# Substitutions in a minibinder against a YaeF/YiiX amidase

The target is a permuted papain-like amidase of the YaeF/YiiX (C92) family from Liquorilactobacillus satsumensis, and the sequence here may be just one domain. The site spans short stretches of helix and the loops beside them.

Target sequence: MLKTGDLVFVTATADELAKTIGASTQLNKGKNNLPSYSHVGLIEVTDHGEKFVLHATSKGGCIRETLSGFKKRVAEHCDFYRLSPRYHFDPSTVLRAAYSLLGSPYNFSFAPTAPGFYCADFIYTIFPTGIFSLIPMTFGPNHTVLPFWHDYYQKLAVKIPVAEPGINPNEMLHQVEMFTVFE

Starting minibinder, 69 residues: MDEEEKEIKKLFDELFGSSSPEAYFKWIIKEFGKEIVKKALEEAKKEAPDIPEMSNLFKRLIVLLFLLQ

Structure prediction before any mutation:
């Protein structure tokens, strides 16, 4: 049963960007037998049992949408996780933090010096310090840069932020003990 | 833009560049207010060792200061 503070992870299968995010982050840091993920969002469950996802999206920036609409859009290719009780955080405070960021633009470059948020740094930002940590970003296995990223950053006219501080869905699951939960 | 907002924009541009989207600056001032944004920029500059970490810290600090008010 989902509750506010749970996280939803989207499997890295939807398109070339999602697949490349998964390939850039799974090969170095992934857990055995877990899917590679390309996206993460926050679950909200209201007092009336309504379910929402709050997340940074490439089309809408930081938005709140119904869980049912979210699942349809990702074709049910998502898994739900709950942080271990060993991690201390107030779900209502995390939710208030997430609400304060709604309307922010999306950070397409993933660079810390770019305005806005991408999926994982939105989650990093709303959780209290000490739970998630930023790491040097990778864009391929073994300190390489996958060809997709050269084209991606050329079109943005910005430098590839190799080794700059960031975070991704696969790294979140590596850093923090989480359990799968079911709707 | 008033003189205080211009000063805040100068600090903001040190972290995000002078070519940063005007929409993001306007959004952040509207959502958090000049006082919180200015304080977050000043504290990030004081505490972080370089620009990438200043920018990440700023983004977290605006939320923290907003929640503490």
């Amino acid at each position: 049963m989902l509750k506010t503070g749970d996280l939803v992870f989207v499997t890295a299968t939807a398109d070339e960007l999602a697949k490349t995010i998964g390939a850039s982050t799974q090969l170095n840091k992934g857990k055995n037998n877990l899917p590679s993920y390309s996206h993460v969002g926050l679950i909200e469950v209201t007092d009336h049992g309504e379910k929402f996802v709050l997340h940074a999206t490439s089309k809408g920036g930081c938005i709140r949408e119904t869980l049912s609409g979210f699942k349809k859009r990702v074709a049910e290719h998502c898994d739900f996780y709950r942080l271990s009780p060993r991690y201390h955080f107030d779900p209502s405070t995390v939710l208030r933090a997430a609400y304060s960021l709604l309307g922010s633009p999306y950070n397409f470059s993933f660079a810390p010096t770019a305005p806005g948020f991408y999926c994982a740094d939105f989650i990093y930002t709303i959780f209290p310090t000490g739970i998630f940590s930023l790491i040097p970003m990778t864009f391929g296995p073994n300190h390489t840069v996958l060809p997709f990223w050269h084209d991606y950053y050329q079109k943005l006219a910005v430098k590839i932020p190799v080794a700059e501080p960031g975070i991704n869905p696969n790294e979140m699951l590596h850093q923090v003990e989480m359990f799968t939960v079911f709707e | 833009m008033d003189e205080e907002e211009k000063e805040i924009k100068k600090l903001f541009d040190e972290l995000f560049g002078s070519s940063s989207p005007e929409a993001y600056f306007k959004w952040i001032i509207k959502e958090f207010g000049k006082e919180i944004v200015k304080k977050a920029l000043e504290e990030a500059k004081k505490e972080a060792p370089d620009i990438p970490e200043m920018s990440n810290l700023f983004k977290r600090l605006i939320v923290l200061l907003f929640l503490l008010q």

On the target, the helical part of the site includes R96, A97, S100, L101 and Y124. Loops supply G103 to P105, P112 to F117, F127 to T129, L134 and P165.

Nothing here is measured in a lab: both the structures and the outcomes are computed. Each step alters the incumbent, the best design so far, and is compared with it.

## Step 1: I51→A

Binder I51, in helix 4, only grazes target T113. What happens when it shrinks to alanine?

Prediction: The variant is predicted to bind far worse, and I51 stays. The binder can no longer be placed reliably. So faint a contact does not explain this; isoleucine may instead support the binder's own fold.

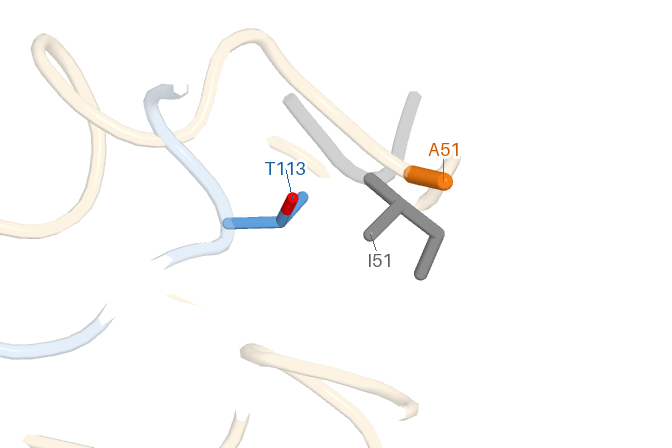
I51→A beside target T113, overlaid on the incumbent's pose, with the old side chain gray, the new one orange and the target blue. Throughout, dashed lines are the polar contacts of just the one model drawn; the text follows the consensus of the predictions, so the two can differ.

## Step 2: Y24→K + L67→N

Binder Y24, in helix 2, lies against target P105, P115 and G116, while L67, in helix 4, meets target R96 and A97. How do lysine and asparagine fare in their places?

Prediction: Far worse binding is expected, so the pair is dropped. No dependable complex emerges. Both substitutions trade packing surface for polar groups, which may be costly to bury, but this step cannot separate their effects.

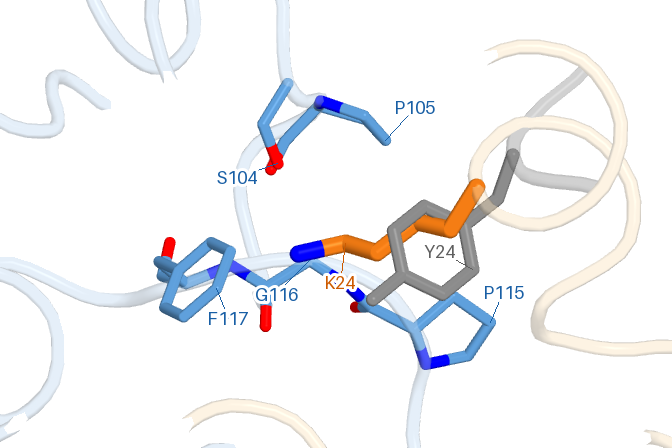
Y24→K on the incumbent's pose, near target P105, P115 and G116.

## Step 3: L67→K

What if binder L67, resting on target R96 and A97, alone becomes lysine?

Prediction: The design is predicted to bind far worse, and leucine remains. Its position on the target is uncertain. A positive charge probably suits neither the nearby arginine nor the nonpolar alanine.

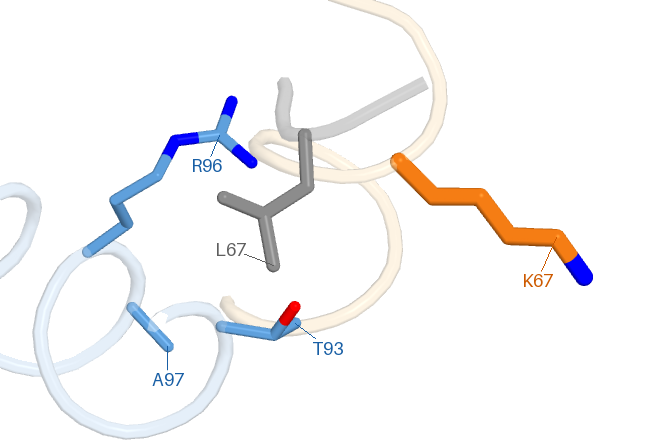
L67→K on the incumbent's pose, with target T93, R96 and A97.

## Step 4: S20→F

Binder S20 sits in a loop and brushes target P115. What does phenylalanine do there?

Prediction: Modelled binding is far worse, so serine stays. The variant has no clear docking position. A bulky ring may crowd the target's loop or disturb the binder's turn into helix 2.

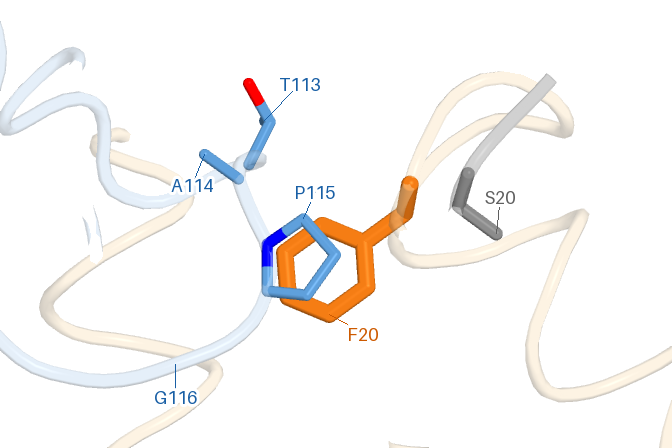
S20→F on the incumbent's pose, beside target T113 to G116.

## Step 5: W27→Y + P52→S

Binder W27, in helix 2, covers target L101, G103 and S104, and P52, in helix 4, touches target P112 and P165. What follows from tyrosine and serine at these positions?

Prediction: The pair is predicted to bind far worse and is discarded. Its contacts cannot be read with confidence. Tyrosine's hydroxyl may lack a partner, or serine may pack poorly between the prolines, but neither effect is isolated.

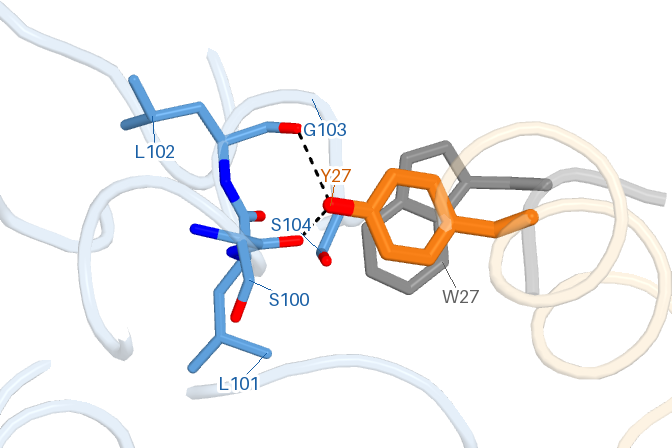
W27→Y beside target S100 to S104.

## Step 6: S20→I + Y24→M

Binder S20 skims target P115, and binder Y24 leans on P105, P115 and G116. How does the design respond to isoleucine and methionine?

Prediction: The incumbent holds, as this variant is expected to bind far worse. Its placement is unresolved. Flexible methionine may be a poor stand-in for a flat ring against prolines, and branched isoleucine may strain the binder's loop; either could be responsible.

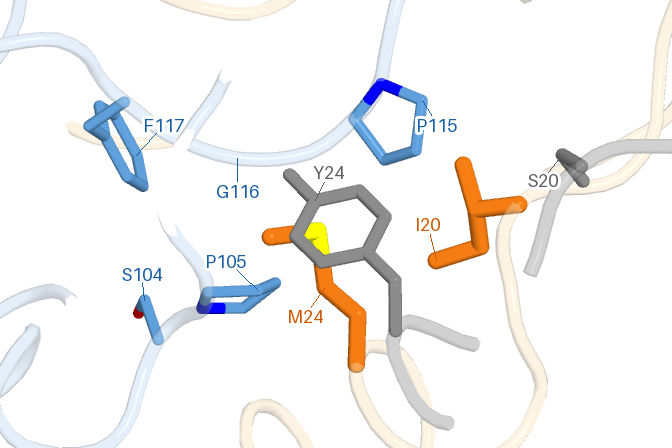
S20→I + Y24→M near target P105, P115 and G116.

## Step 7: F32→L

Binder F32, in helix 2, rests against target S100. What is the effect of leucine, also hydrophobic but smaller?

Prediction: Leucine is predicted to bind far worse, and F32 is retained. No trustworthy arrangement is found. Hydrophobicity alone seems insufficient, and the ring's reach or shape may matter at the interface or within the binder.

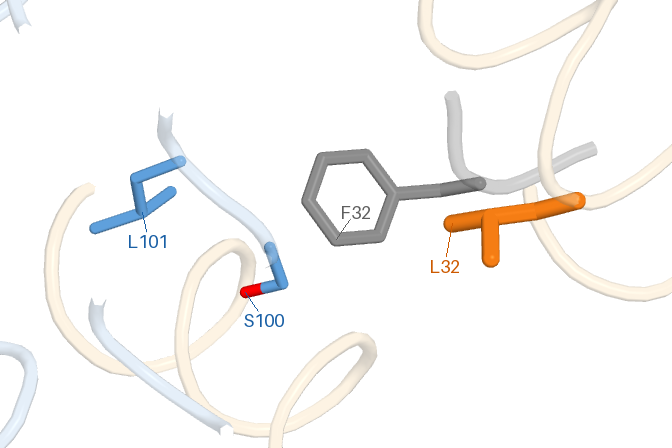
F32→L on the incumbent's pose, with target S100 and L101.

## Step 8: F32→Y + R60→Y

Binder F32 touches target S100. Binder R60, in helix 4, hydrogen-bonds to target Y124 and to the backbone of Y124 and F127, and lies along Y124 and T129. What if both become tyrosine?

Prediction: Computed binding is far worse, and neither is kept. The binder's position is left in doubt. Tyrosine probably cannot reproduce arginine's hydrogen bonds, though the added hydroxyl at position 32 could also contribute.

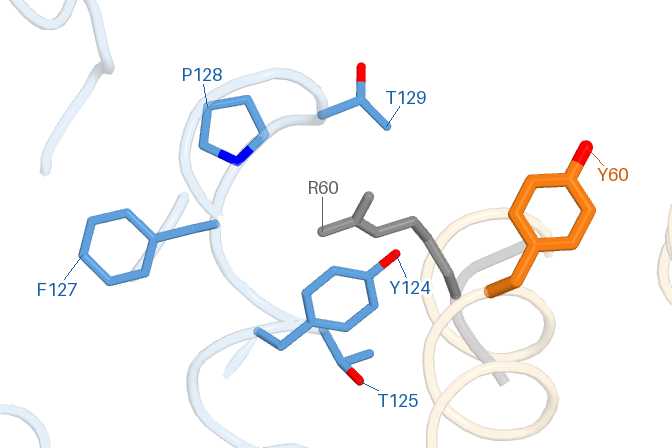
R60→Y on the incumbent's pose, near target Y124, F127 and T129.

## Step 9: K59→F

Binder K59, in helix 4, hydrogen-bonds to the backbone of target A114 and G116 and lies against F117. How does phenylalanine compare?

Prediction: It is predicted to bind far worse, so lysine stays. There is no reliable complex to inspect. Phenylalanine's side chain cannot donate hydrogen bonds, so the loop's backbone carbonyls likely lose their partner.

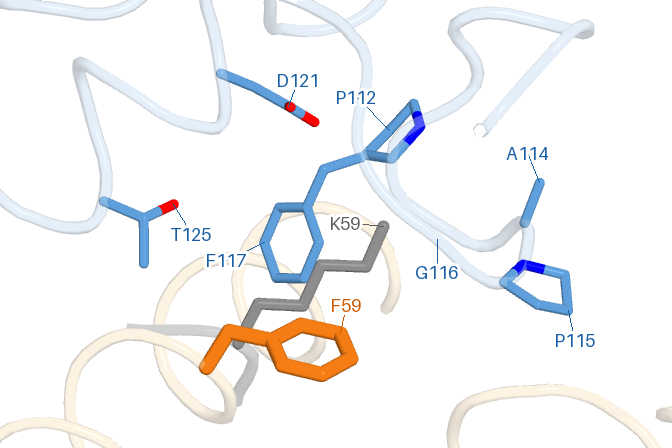
K59→F among target A114, G116 and F117.

## Step 10: Y24→V + E53→F

Binder Y24 contacts target P105, P115 and G116, and E53, in helix 4, contacts target P165. What comes of valine and phenylalanine here?

Prediction: With far worse binding expected, the pair is set aside. The docking is uncertain. Valine may be too short to span the prolines, but E53→F could share the blame.

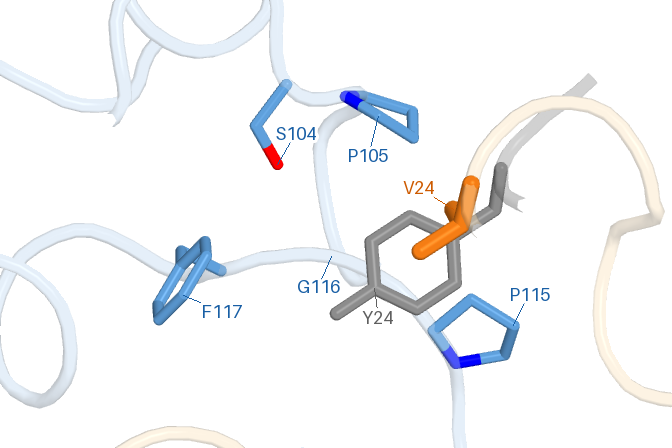
Y24→V on the incumbent's pose, near target P105, P115 and G116.

## Step 11: F16→A

From helix 1, binder F16 reaches target T113, A114 and P115. What does trimming it to alanine do?

Prediction: The trimmed design is predicted to bind far worse, leaving F16 in place. It finds no convincing seat on the target. Removing the ring probably opens a gap against this loop and may loosen the binder's core.

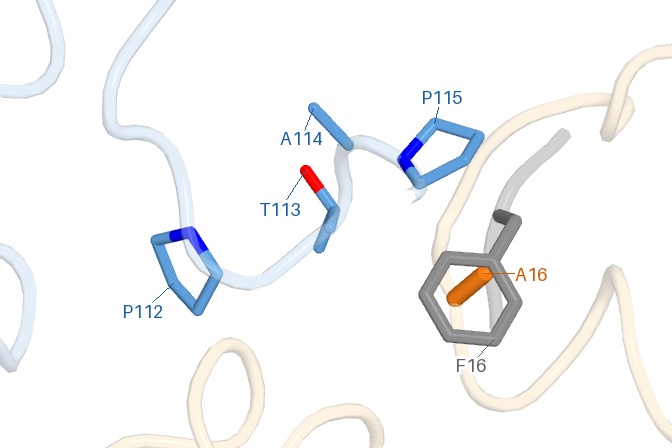
F16→A on the incumbent's pose, beside target P112 to P115.

## Step 12: R60→T

Binder R60 hydrogen-bonds with target Y124 and F127 and touches T129. How does threonine, another polar residue, perform?

Prediction: Predicted binding is far worse, and arginine remains. New contacts cannot be assigned. Threonine is short and uncharged, so it likely cannot reach the backbone groups that arginine engages.

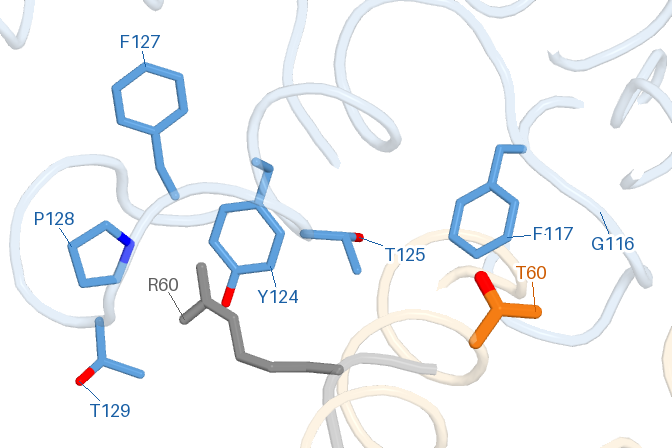
R60→T on the incumbent's pose, near target Y124, F127 and T129.

## Step 13: P21→S + W27→F

In binder helix 2, P21 touches target P115, and W27 covers target L101, G103 and S104. What results from serine and phenylalanine?

Prediction: This design is predicted to bind better and becomes the incumbent. S21 still meets target P115, while F27 keeps tryptophan's contacts and adds target L102. The smaller ring may fit more easily, or serine may relax the start of the helix; neither can be credited alone.

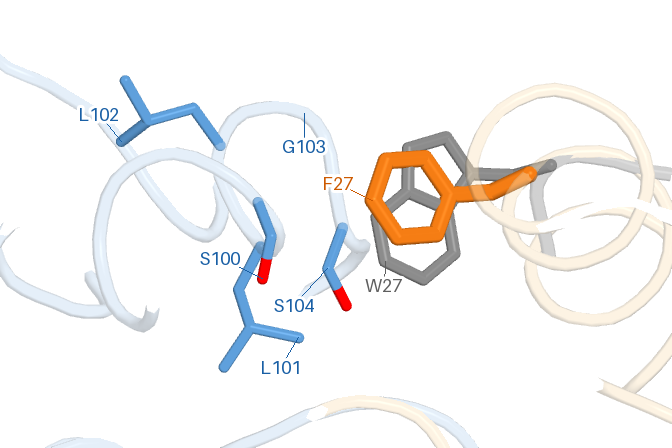
W27→F beside target S100 to S104.

## Step 14: P52→N

Binder P52 sits against target P112 and P165. What changes with asparagine?

Prediction: The variant is predicted to bind about as well, so proline stays. N52 touches the same prolines; elsewhere, binder I51 settles against target T113 and binder F27 loses target L101. The contacts at position 52 apparently do not require proline.

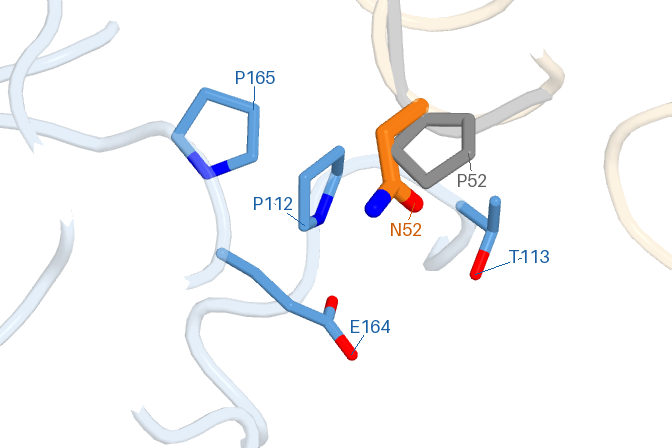
P52→N with target P112, T113, E164 and P165.

## Step 15: L68→N

Binder L68, near the end of helix 4, makes no lasting contact with the target. What happens when it becomes asparagine?

Prediction: Better binding is predicted, and N68 joins the incumbent. It has no steady target contact either, and binder F27 loses target L101 and L102. The contacts do not explain the gain; a polar residue may simply suit this end of the helix.

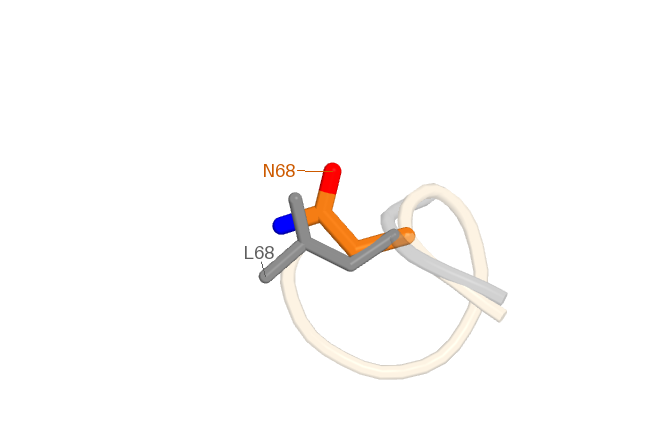
L68→N, with no target residue close enough to be drawn.

## Step 16: F27→M

Binder F27 now lies against target G103 and S104. How does methionine fare there?

Prediction: Expected binding is about the same, and F27 is kept. M27 touches only target S104. This suggests that a sizeable nonpolar side chain can serve here without being aromatic.

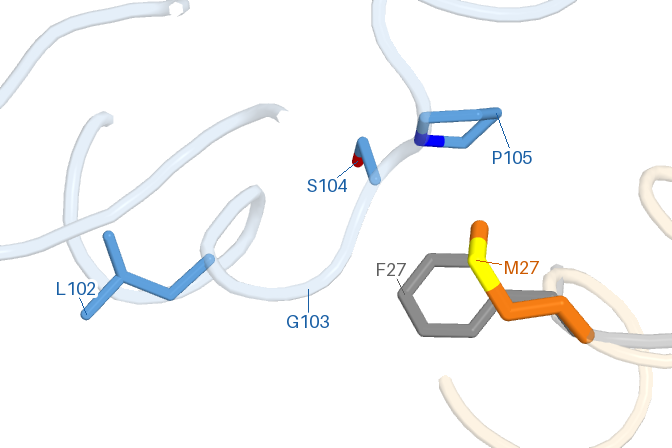
F27→M beside target L102 to P105.

## Step 17: F27→Y + V63→E

Binder F27 meets target G103 and S104, while V63, in helix 4, nestles against target A97 and L101. What do tyrosine and glutamate bring?

Prediction: The pair is predicted to bind far worse, and the incumbent stands. No credible placement results. Glutamate probably buries a charge against a nonpolar patch, but tyrosine, also present in step 5, may do harm too.

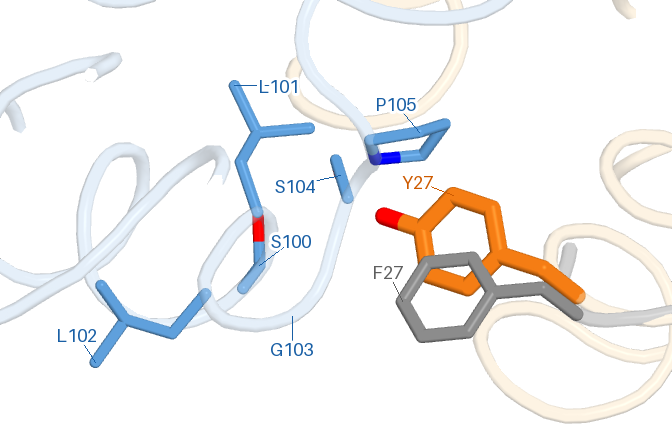
F27→Y on the incumbent's pose, beside target S100 to P105.

## The final design: P21→S + W27→F + L68→N

The best design carries the substitutions from steps 13 and 15. It is predicted to bind far better than the start, and its interface is modelled with confidence.

Final sequence: MDEEEKEIKKLFDELFGSSSSEAYFKFIIKEFGKEIVKKALEEAKKEAPDIPEMSNLFKRLIVLLFLNQ

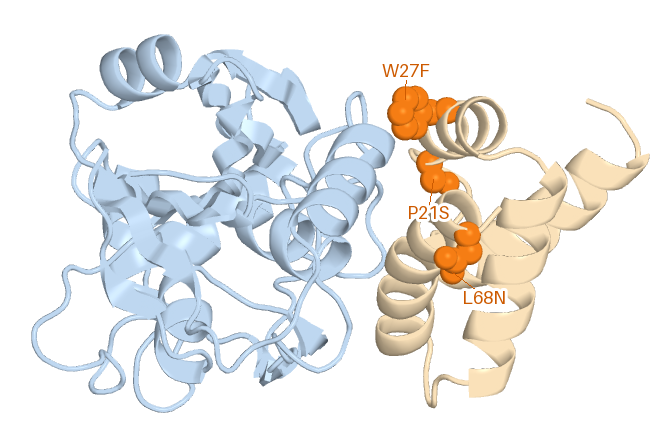
The whole final complex, with the target pale blue, the binder pale orange and the side chains from P21→S + W27→F + L68→N as orange spheres.

## What does this target want from a binder?

The predictions favor long, positively charged hydrogen-bond donors aimed at the target's backbone: binder K59 at A114 and G116, and binder R60 at Y124 and F127. Phenylalanine at 59 and threonine at 60 are each strongly disfavored.

Around these, the predictions favor aromatic rings, with binder F16 on the target loop at T113 and A114, and binder F32 on target S100. Binder Y24 on the target's prolines also looks worth keeping, although it is only ever replaced in pairs. Nonpolar V63 and L67 suit the target helix around A97. Avoid lysine at 67 and, less certainly, glutamate at 63. Binder S20 and I51 are best left alone despite their faint contacts, since a bulky ring at 20 or alanine at 51 sharply lowers predicted binding.

Other binder positions allow more freedom. Position 27 accepts phenylalanine or methionine, whereas tyrosine appears only in pairs predicted to bind far worse. Position 52 accepts proline or asparagine. The predictions favor serine at 21 together with phenylalanine at 27, and polar asparagine over leucine at 68, away from the interface.